# Fitting a nanobody to a Bradyrhizobium GFA family protein

A leucine sits on a strand of this GFA family protein from an unclassified Bradyrhizobium, offering its oily side chain to a binder. Around it lie other hydrophobic residues, lysines and proline-bearing loops. Our binder is a 125-residue nanobody.

Target sequence: MNDGGKSEELHEGGCLCGAVRFRTVGAPIKVTVCHCPLCQRTSGSAFTVELIFLRKAVGFEGAPSSTYTYRSPDHGRLLHYNFCPTCGTRLGVTLERFPTLQIIYAGVYDDPSWVKPDSHIFTRSAAAWTLLPEDVDCFSANMMDEQGNPQKPLARKVW

Starting nanobody: QVQLVESGGGSVQAGGSLRLSCAASGRTDSLKYMAWFRQAPGKERENVAVIFSSGDETYYAESVKGRFTISRDNAKNTVYLQMNSLKPEDTAVYYCAADSDLSSVFFNPNRIDYWGQGTQVTVSS

Predicted structure:
């Protein structure tokens, strides 16, 4: 966003060992928490926190990251996971479905305290002990169906 | 505060070409993208192509990839859609769209702020 006289937001991060570094310019398009089984397995956690950027907004520096390519059996499309080959830290992922986007994981920023999730997806597979927020959209599956149409978020009750 | 005006629609035989234009006016400096959507009778409006204001990056729907090209002239605030190898399935009203929120084109097209009035493209077999 260009609002006259303000610099674009800049945030930096990298892998555990410091070999792979990155910077992001401007706010992410979306910050989503993904609860799908693939995200659970690949992170070793209940979910991933994913910052979605245009690729041009992300600059990688230092040693090059390695890529692991996985074809989803559910939809047949490729995911390209970025990680540090020295220490194994997972930095992000790019998607065949949206080739202009780069996802960065929240935990690899030097200071992730500014990160603010605005959605949750695949909540149908959320761990039973995970509390889902009431103040952002939560989706049983993805935000869009396979045809690219928006899906409806879950209705939330306030007790 | 932003006005979008499409032009260049018309009728053409299958295999032909058309070039659509979308001129933007008003407060265009905050726009993050311009895009083309289309709507065939009885169908939902679908994204066709996107061009982002941060660079020359583009996105295309699979049904048009390799046949359509989106481009822009920043001096004129105009975006073009070159449509080659047209098929009867491309028959639709084509709409120009723009927004200052990048998330709308990817995740919530129903909330896109600015739309043109549309231009008809008809492809006969």
């Amino acid at each position: 966003m260009n609002d006259g006289g303000k610099s674009e937001e800049l945030h930096e991060g990298g892998c555990l060992c410091g070999a792979v570094r990155f910077r992001t310019v401007g706010a992410p398009i979306k910050v989503t928490v993904c609860h799908c089984p693939l995200c659970q397995r690949t992170s070793g956690s209940a979910f991933t926190v994913e910052l979605i950027f245009l690729r041009k907004a992300v600059g990688f520096e230092g040693a090059p990251s390695s890529t692991y390519t996985y074809r989803s059996p559910d939809h047949g499309r490729l995911l390209h996971y970025n990680f540090c080959p020295t220490c194994g830290t997972r930095l992000g992922v790019t998607l065949e479905r949206f080739p202009t986007l780069q996802i960065i994981y929240a935990g690899v920023y030097d200071d992730p305290s500014w990160v603010k999730p605005d959605s949750h997806i695949f909540t149908r597979s959320a761990a039973a002990w995970t509390l889902l927020p009431e103040d952002v959209d939560c989706f049983s599956a993805n935000m869009m169906d396979e045809q690219g149409n928006p899906q409806k978020p879950l209705a939330r009750k306030v007790w | 505060q932003v006005q979008l005006v499409e032009s260049g629609g018309g009728s053409v035989q299958a295999g032909g070409s058309l070039r659509l234009s979308c001129a933007a006016s008003g407060r265009t400096d905050s726009l993050k993208y311009m895009a083309w959507f289309r709507q065939a009778p009885g169908k939902e409006r679908e994204n066709v192509a996107v061009i982002f204001s941060s660079g020359d990056e583009t996105y295309y729907a699979e049904s048009v990839k390799g046949r359509f090209t989106i481009s822009r002239d920043n001096a004129k605030n105009t975006v073009y859609l070159q449509m080659n190898s047209l098929k009867p399935e491309d028959t639709a009203v084509y709409y120009c769209a723009a927004d200052s929120d990048l998330s709308s084109v990817f995740f919530n097209p129903n909330r896109i702020d600015y739309w043109g009035q549309g231009t008809q493209v008809t492809v006969s077999s």

All structures and outcomes here are computed, not measured. Numbering runs sequentially along each chain rather than following an antibody scheme. Every swap is made in the nanobody, and each variant is compared with the parent sequence, the best design so far.

## 1. G55Y

Problem: What does G55Y do in CDR2?

Solution: It is predicted to strengthen binding. Glycine only grazes the target's K56, whereas tyrosine lies against L54, K56 and A57, and that added surface probably helps. Binder Y59 also gains contact with target T100, while binder S103 leaves target I29. The swap enters the parent sequence.

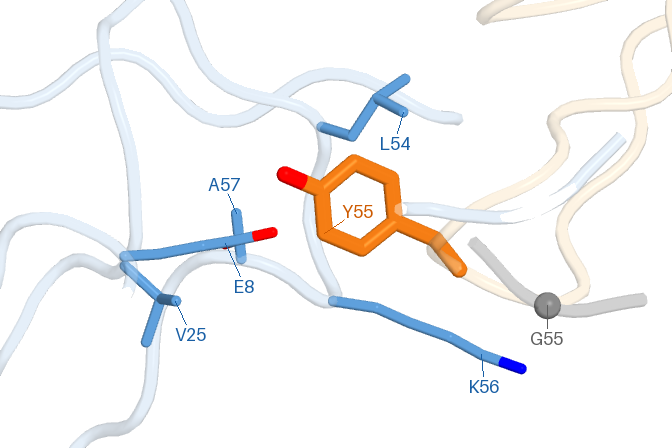
G55Y beside L54, K56 and A57, with the old side chain gray, the new one orange and target residues blue. Only one of the repeated predictions is pictured each time, with dashes for its possible hydrogen bonds; the description keeps to bonds found in a majority of the models.

## 2. F106Y

Problem: How does F106Y fare in CDR3?

Solution: The modelled interaction gets much weaker, and the variant is dropped. Phenylalanine rests against the target's L54, F98 and L101; with tyrosine, no reliable binding arrangement emerges. A hydroxyl may be costly in such oily surroundings.

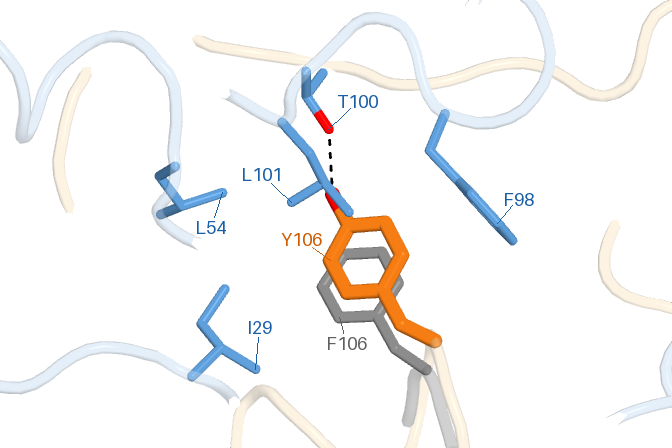
F106Y with target I29, L54, F98 and L101.

## 3. Y59Q and S103A

Problem: What follows from Y59Q in CDR2 together with S103A in CDR3?

Solution: The variant is predicted to bind more tightly, and both swaps stay. Tyrosine leans on the target's P99 and T100, while glutamine packs against T100 and hydrogen-bonds to it. Alanine keeps serine's contact with target K30. The new bond is a plausible cause, though this pair cannot separate the effects.

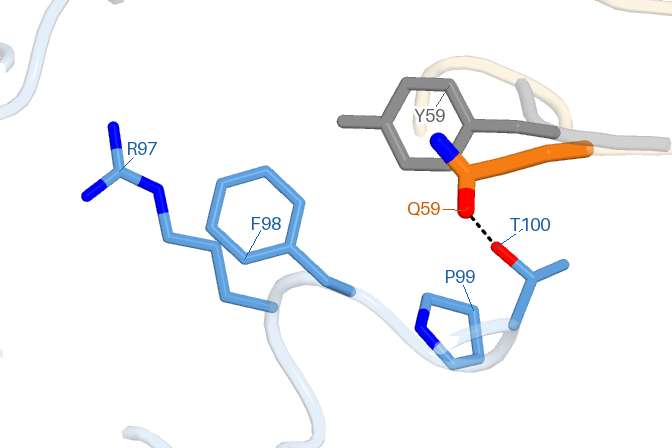
Y59Q beside target F98, P99 and T100.

## 4. S54F and F106I

Problem: And if S54F in CDR2 accompanies F106I?

Solution: Predicted binding weakens sharply, so neither is kept. Binder S54 only brushes target D3, whereas binder F106 covers the hydrophobic patch, and the variant cannot be placed with confidence. Branched isoleucine may be a poor substitute for a flat ring, but the new phenylalanine could also interfere.

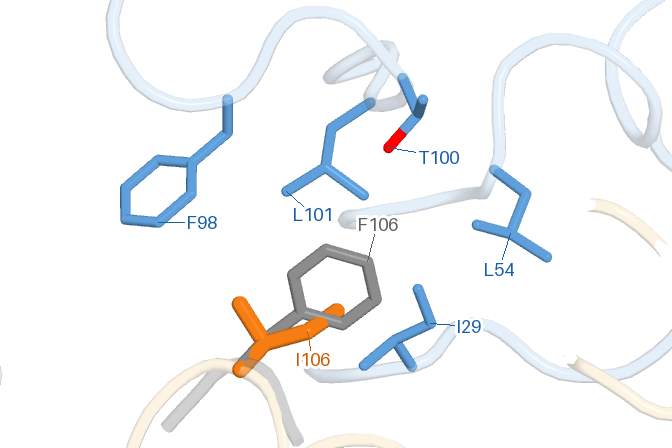
F106I with target I29, L54, F98 and L101.

## 5. Y55G

Problem: What happens when Y55G restores the glycine?

Solution: The swap is predicted to be harmless but no improvement, so tyrosine stays. Packing against the target's L54, K56 and A57 shrinks to a light touch on K56, and binder E57 leaves target T100. However, binder S54 gains a backbone hydrogen bond with target K56, and binder Q59 reaches target P99. These gains may compensate for the ring.

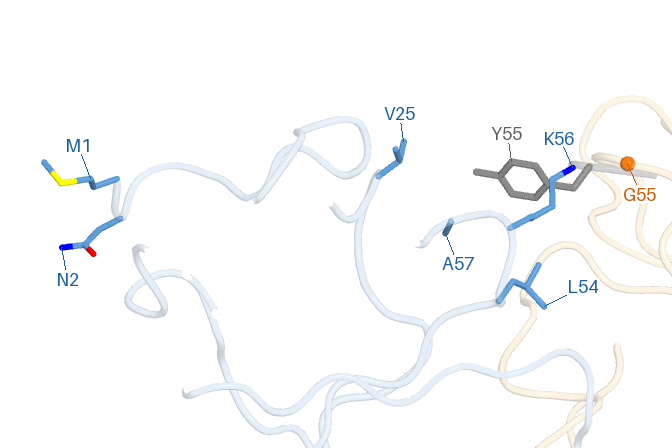
Y55G near target L54, K56 and A57.

## 6. S54T and Y55K

Problem: What comes of pairing S54T with Y55K?

Solution: The variant is predicted to bind far more weakly and is discarded. Threonine loses serine's faint contact with target D3, and lysine gives up tyrosine's packing, merely skimming target K56. Glycine shed that packing harmlessly, so repulsion between the lysines or a loop disturbed by threonine seems likelier.

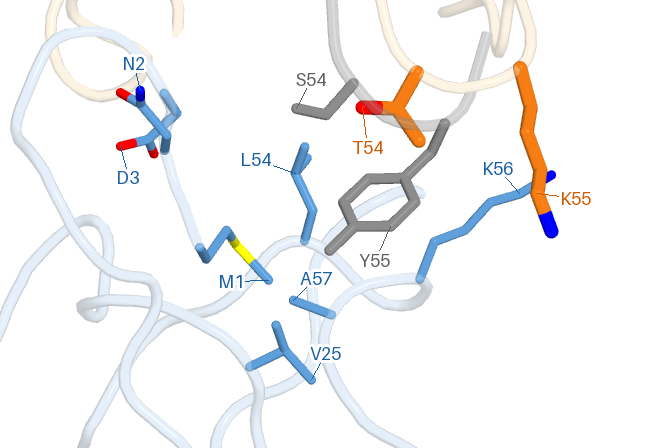
Y55K and S54T with target D3, L54, K56 and A57.

## 7. E57T

Problem: How does CDR2 respond to E57T?

Solution: The swap is predicted to weaken binding, and glutamate stays. Glutamate lies against the target's K56 and T100, but threonine reaches only T100. An acidic side chain probably suits the positively charged lysine better.

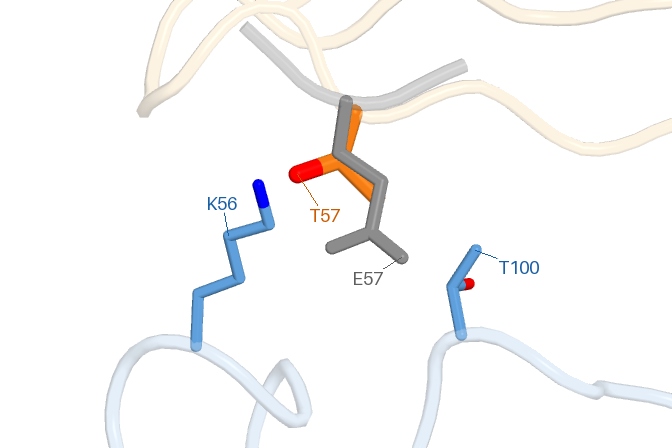
E57T beside target K56 and T100.

## 8. K32D and F106L

Problem: What about K32D in CDR1 combined with F106L?

Solution: The pair is predicted to be very harmful and is set aside. No dependable complex forms in the model. Binder K32 has no lasting target contact, so suspicion falls on losing the ring against target L54, F98 and L101, although the charge reversal could act indirectly.

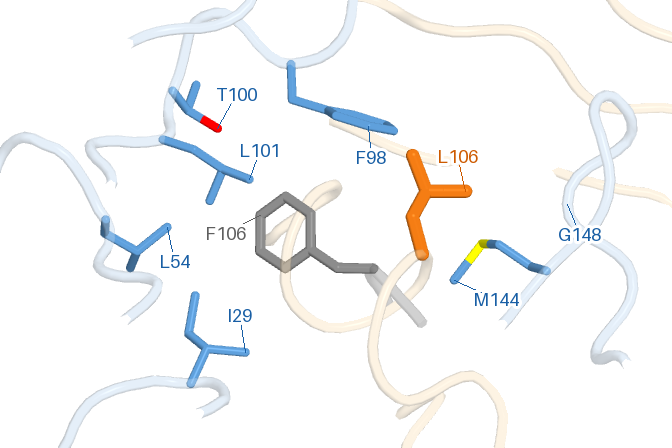
F106L with target I29, L54, F98 and L101.

## 9. E57D and P109R

Problem: Where do E57D and the CDR3 swap P109R take us?

Solution: The modelled interaction gets stronger, and both join the parent sequence. Aspartate leaves target T100 but keeps its negative charge beside K56. Proline hardly meets target P150, whereas arginine packs against N149 and P150 and hydrogen-bonds to N149 and the G148 backbone. Arginine's reach and hydrogen-bond donors may explain the gain, but neither swap is tested alone.

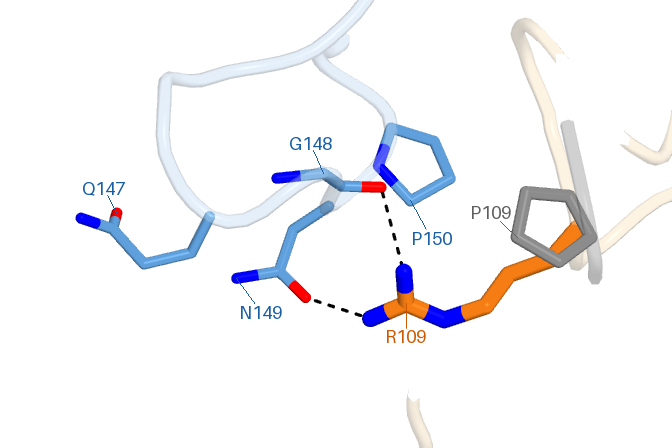
P109R beside target G148, N149 and P150.

## 10. F52P and A103G

Problem: What is the effect of F52P in CDR2 with A103G?

Solution: The variant is predicted to bind much more weakly, and the parent sequence stands. The swaps remove a ring from the target's L54 and T100 and a methyl group from K30, leaving the nanobody's placement uncertain. Proline and glycine could also each change their loop's shape.

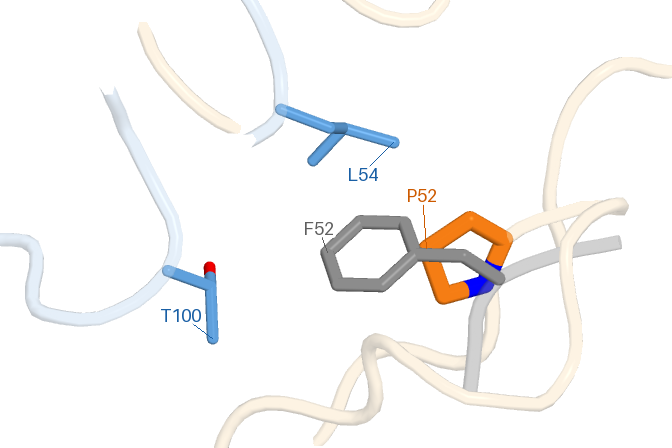
F52P with target L54 and T100.

## 11. N108L and N110Q

Problem: How do the CDR3 swaps N108L and N110Q play out?

Solution: Predicted binding is essentially unchanged, and neither is adopted. Leucine trades asparagine's packing on target P150 for glancing contacts with K30 and M143, while glutamine settles against P150, which N110 only grazes. Binder E44 reaches target N149, binder R111 forms a salt bridge with target D137, and binder F107 exchanges target M144 for F98. Gains and losses apparently cancel.

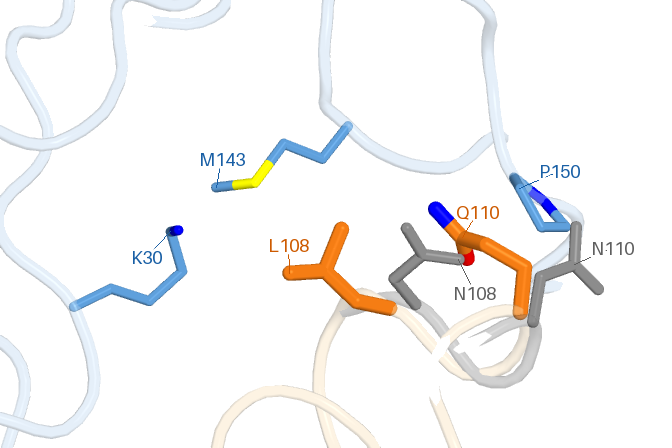
N108L and N110Q with target K30, M143 and P150.

## 12. F52L and F107H

Problem: What happens with F52L alongside F107H in CDR3?

Solution: The modelled interaction weakens greatly, and both are rejected. In the parent sequence, F52 covers target L54 and T100, and F107 nestles among target K30, I52, M143 and M144. The variant finds no trustworthy fit. Leucine lacks a flat face and histidine is more polar, so either could be responsible.

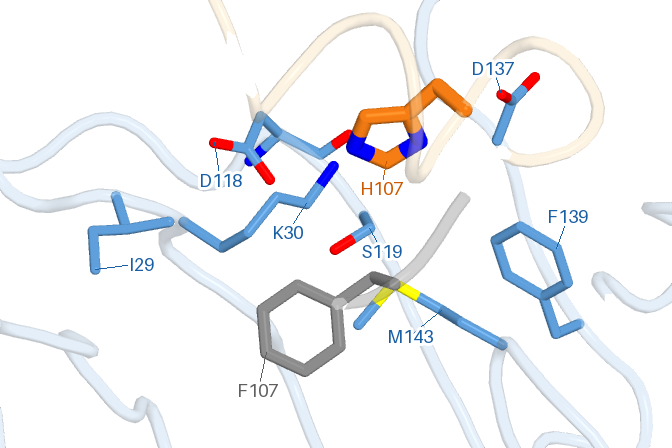
F107H, laid onto the parent's pose, with target I29, K30 and M143.

## 13. F106Y

Problem: What does F106Y do in the present parent sequence?

Solution: It is predicted to be strongly harmful, so phenylalanine remains. This time the ring still contacts the target's I29, L54, F98 and L101, and tyrosine even hydrogen-bonds to T100. The contacts alone do not explain the loss; stripping water from the hydroxyl may cost more than the bond repays.

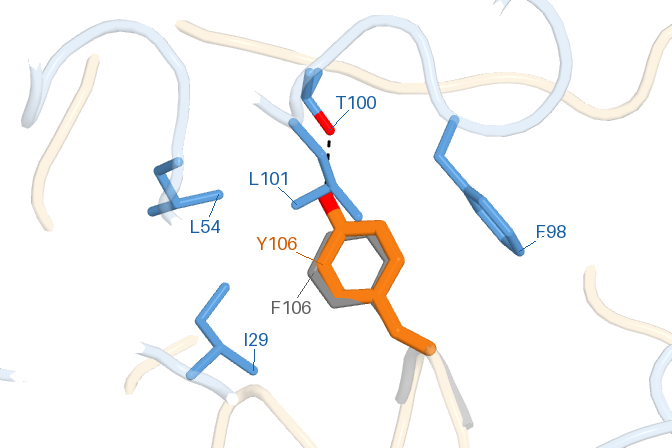
F106Y among target I29, L54, F98, T100 and L101.

## 14. F106I and N110S

Problem: What if F106I is paired with N110S?

Solution: This is predicted to weaken binding severely, and the variant is dropped. The model gives no convincing arrangement. Binder N110 has only a slight contact with target P150 to lose, so removing the ring from target I29, L54, F98 and L101 is the likelier cause.

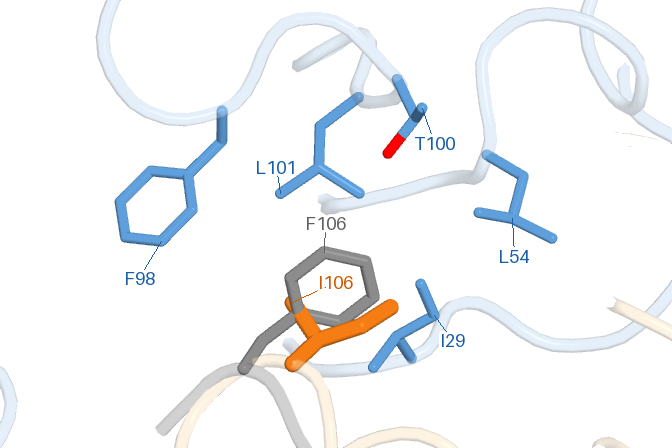
F106I near target I29, L54, F98 and L101.

## 15. S54D

Problem: What does S54D do on its own?

Solution: It is predicted to be helpful and is carried forward. Neither serine nor aspartate holds a steady contact with the target, so the contacts offer no explanation. An effect on CDR2's shape or charge is possible.

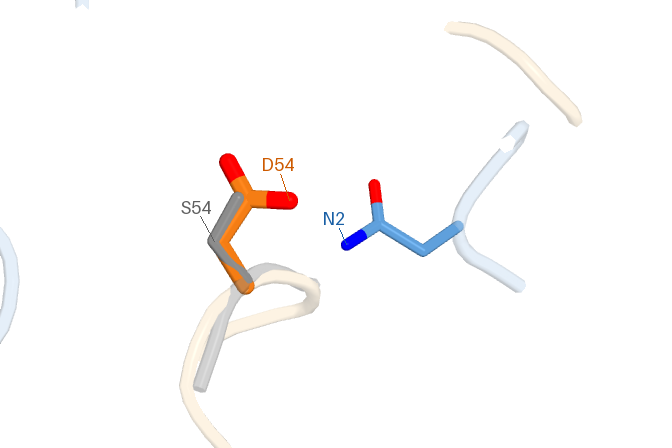
S54D with target N2.

## 16. Q59Y

Problem: What happens when Q59Y restores the starting tyrosine?

Solution: The variant is predicted to bind more weakly, so glutamine stays. Both residues pack against the target's P99 and T100, but only glutamine hydrogen-bonds to T100, through its side chain and backbone. This isolated swap suggests that those bonds matter.

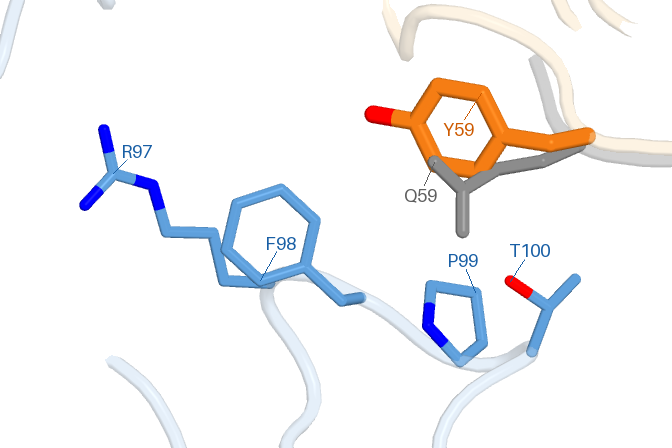
Q59Y beside target F98, P99 and T100.

## What this target wants

The best design comes from variant 15 and carries S54D, G55Y, E57D, Y59Q, S103A and P109R. It is predicted to bind far more tightly than the start, with a confidently modelled interface.

Final nanobody: QVQLVESGGGSVQAGGSLRLSCAASGRTDSLKYMAWFRQAPGKERENVAVIFSDYDDTQYAESVKGRFTISRDNAKNTVYLQMNSLKPEDTAVYYCAADSDLASVFFNRNRIDYWGQGTQVTVSS

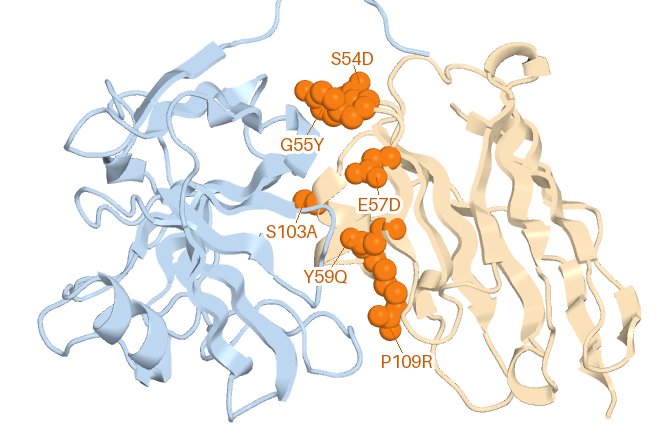
The final complex, with the target pale blue, the nanobody pale orange and the changed side chains as orange spheres.

The predictions favor a hydrophobic core built on phenylalanine at binder position 106, against the target's I29, L54, F98 and L101. Binder F52 and L102 also cover target L54, while binder F107 fills the patch around target I52, M143 and M144. The case for F106 is the most direct, since F52 and F107 change only in paired swaps and L102 is untested.

Around that core, they favor polar partners: glutamine at binder position 59 for target T100, an acid at 57 beside target K56 and, less certainly, arginine at 109 for target G148 and N149. Aspartate at binder position 54 is favored for unclear reasons, and tyrosine at 55 appears dispensable in a later parent sequence.

The predictions argue against adding a hydroxyl to binder F106, replacing the core rings with smaller side chains, or giving up the acid at position 57. Lysine at binder position 55 is also suspect. An extra hydrogen bond is no guarantee of a gain: here the favored ones lie on the target's loops, at the edge of the oily core.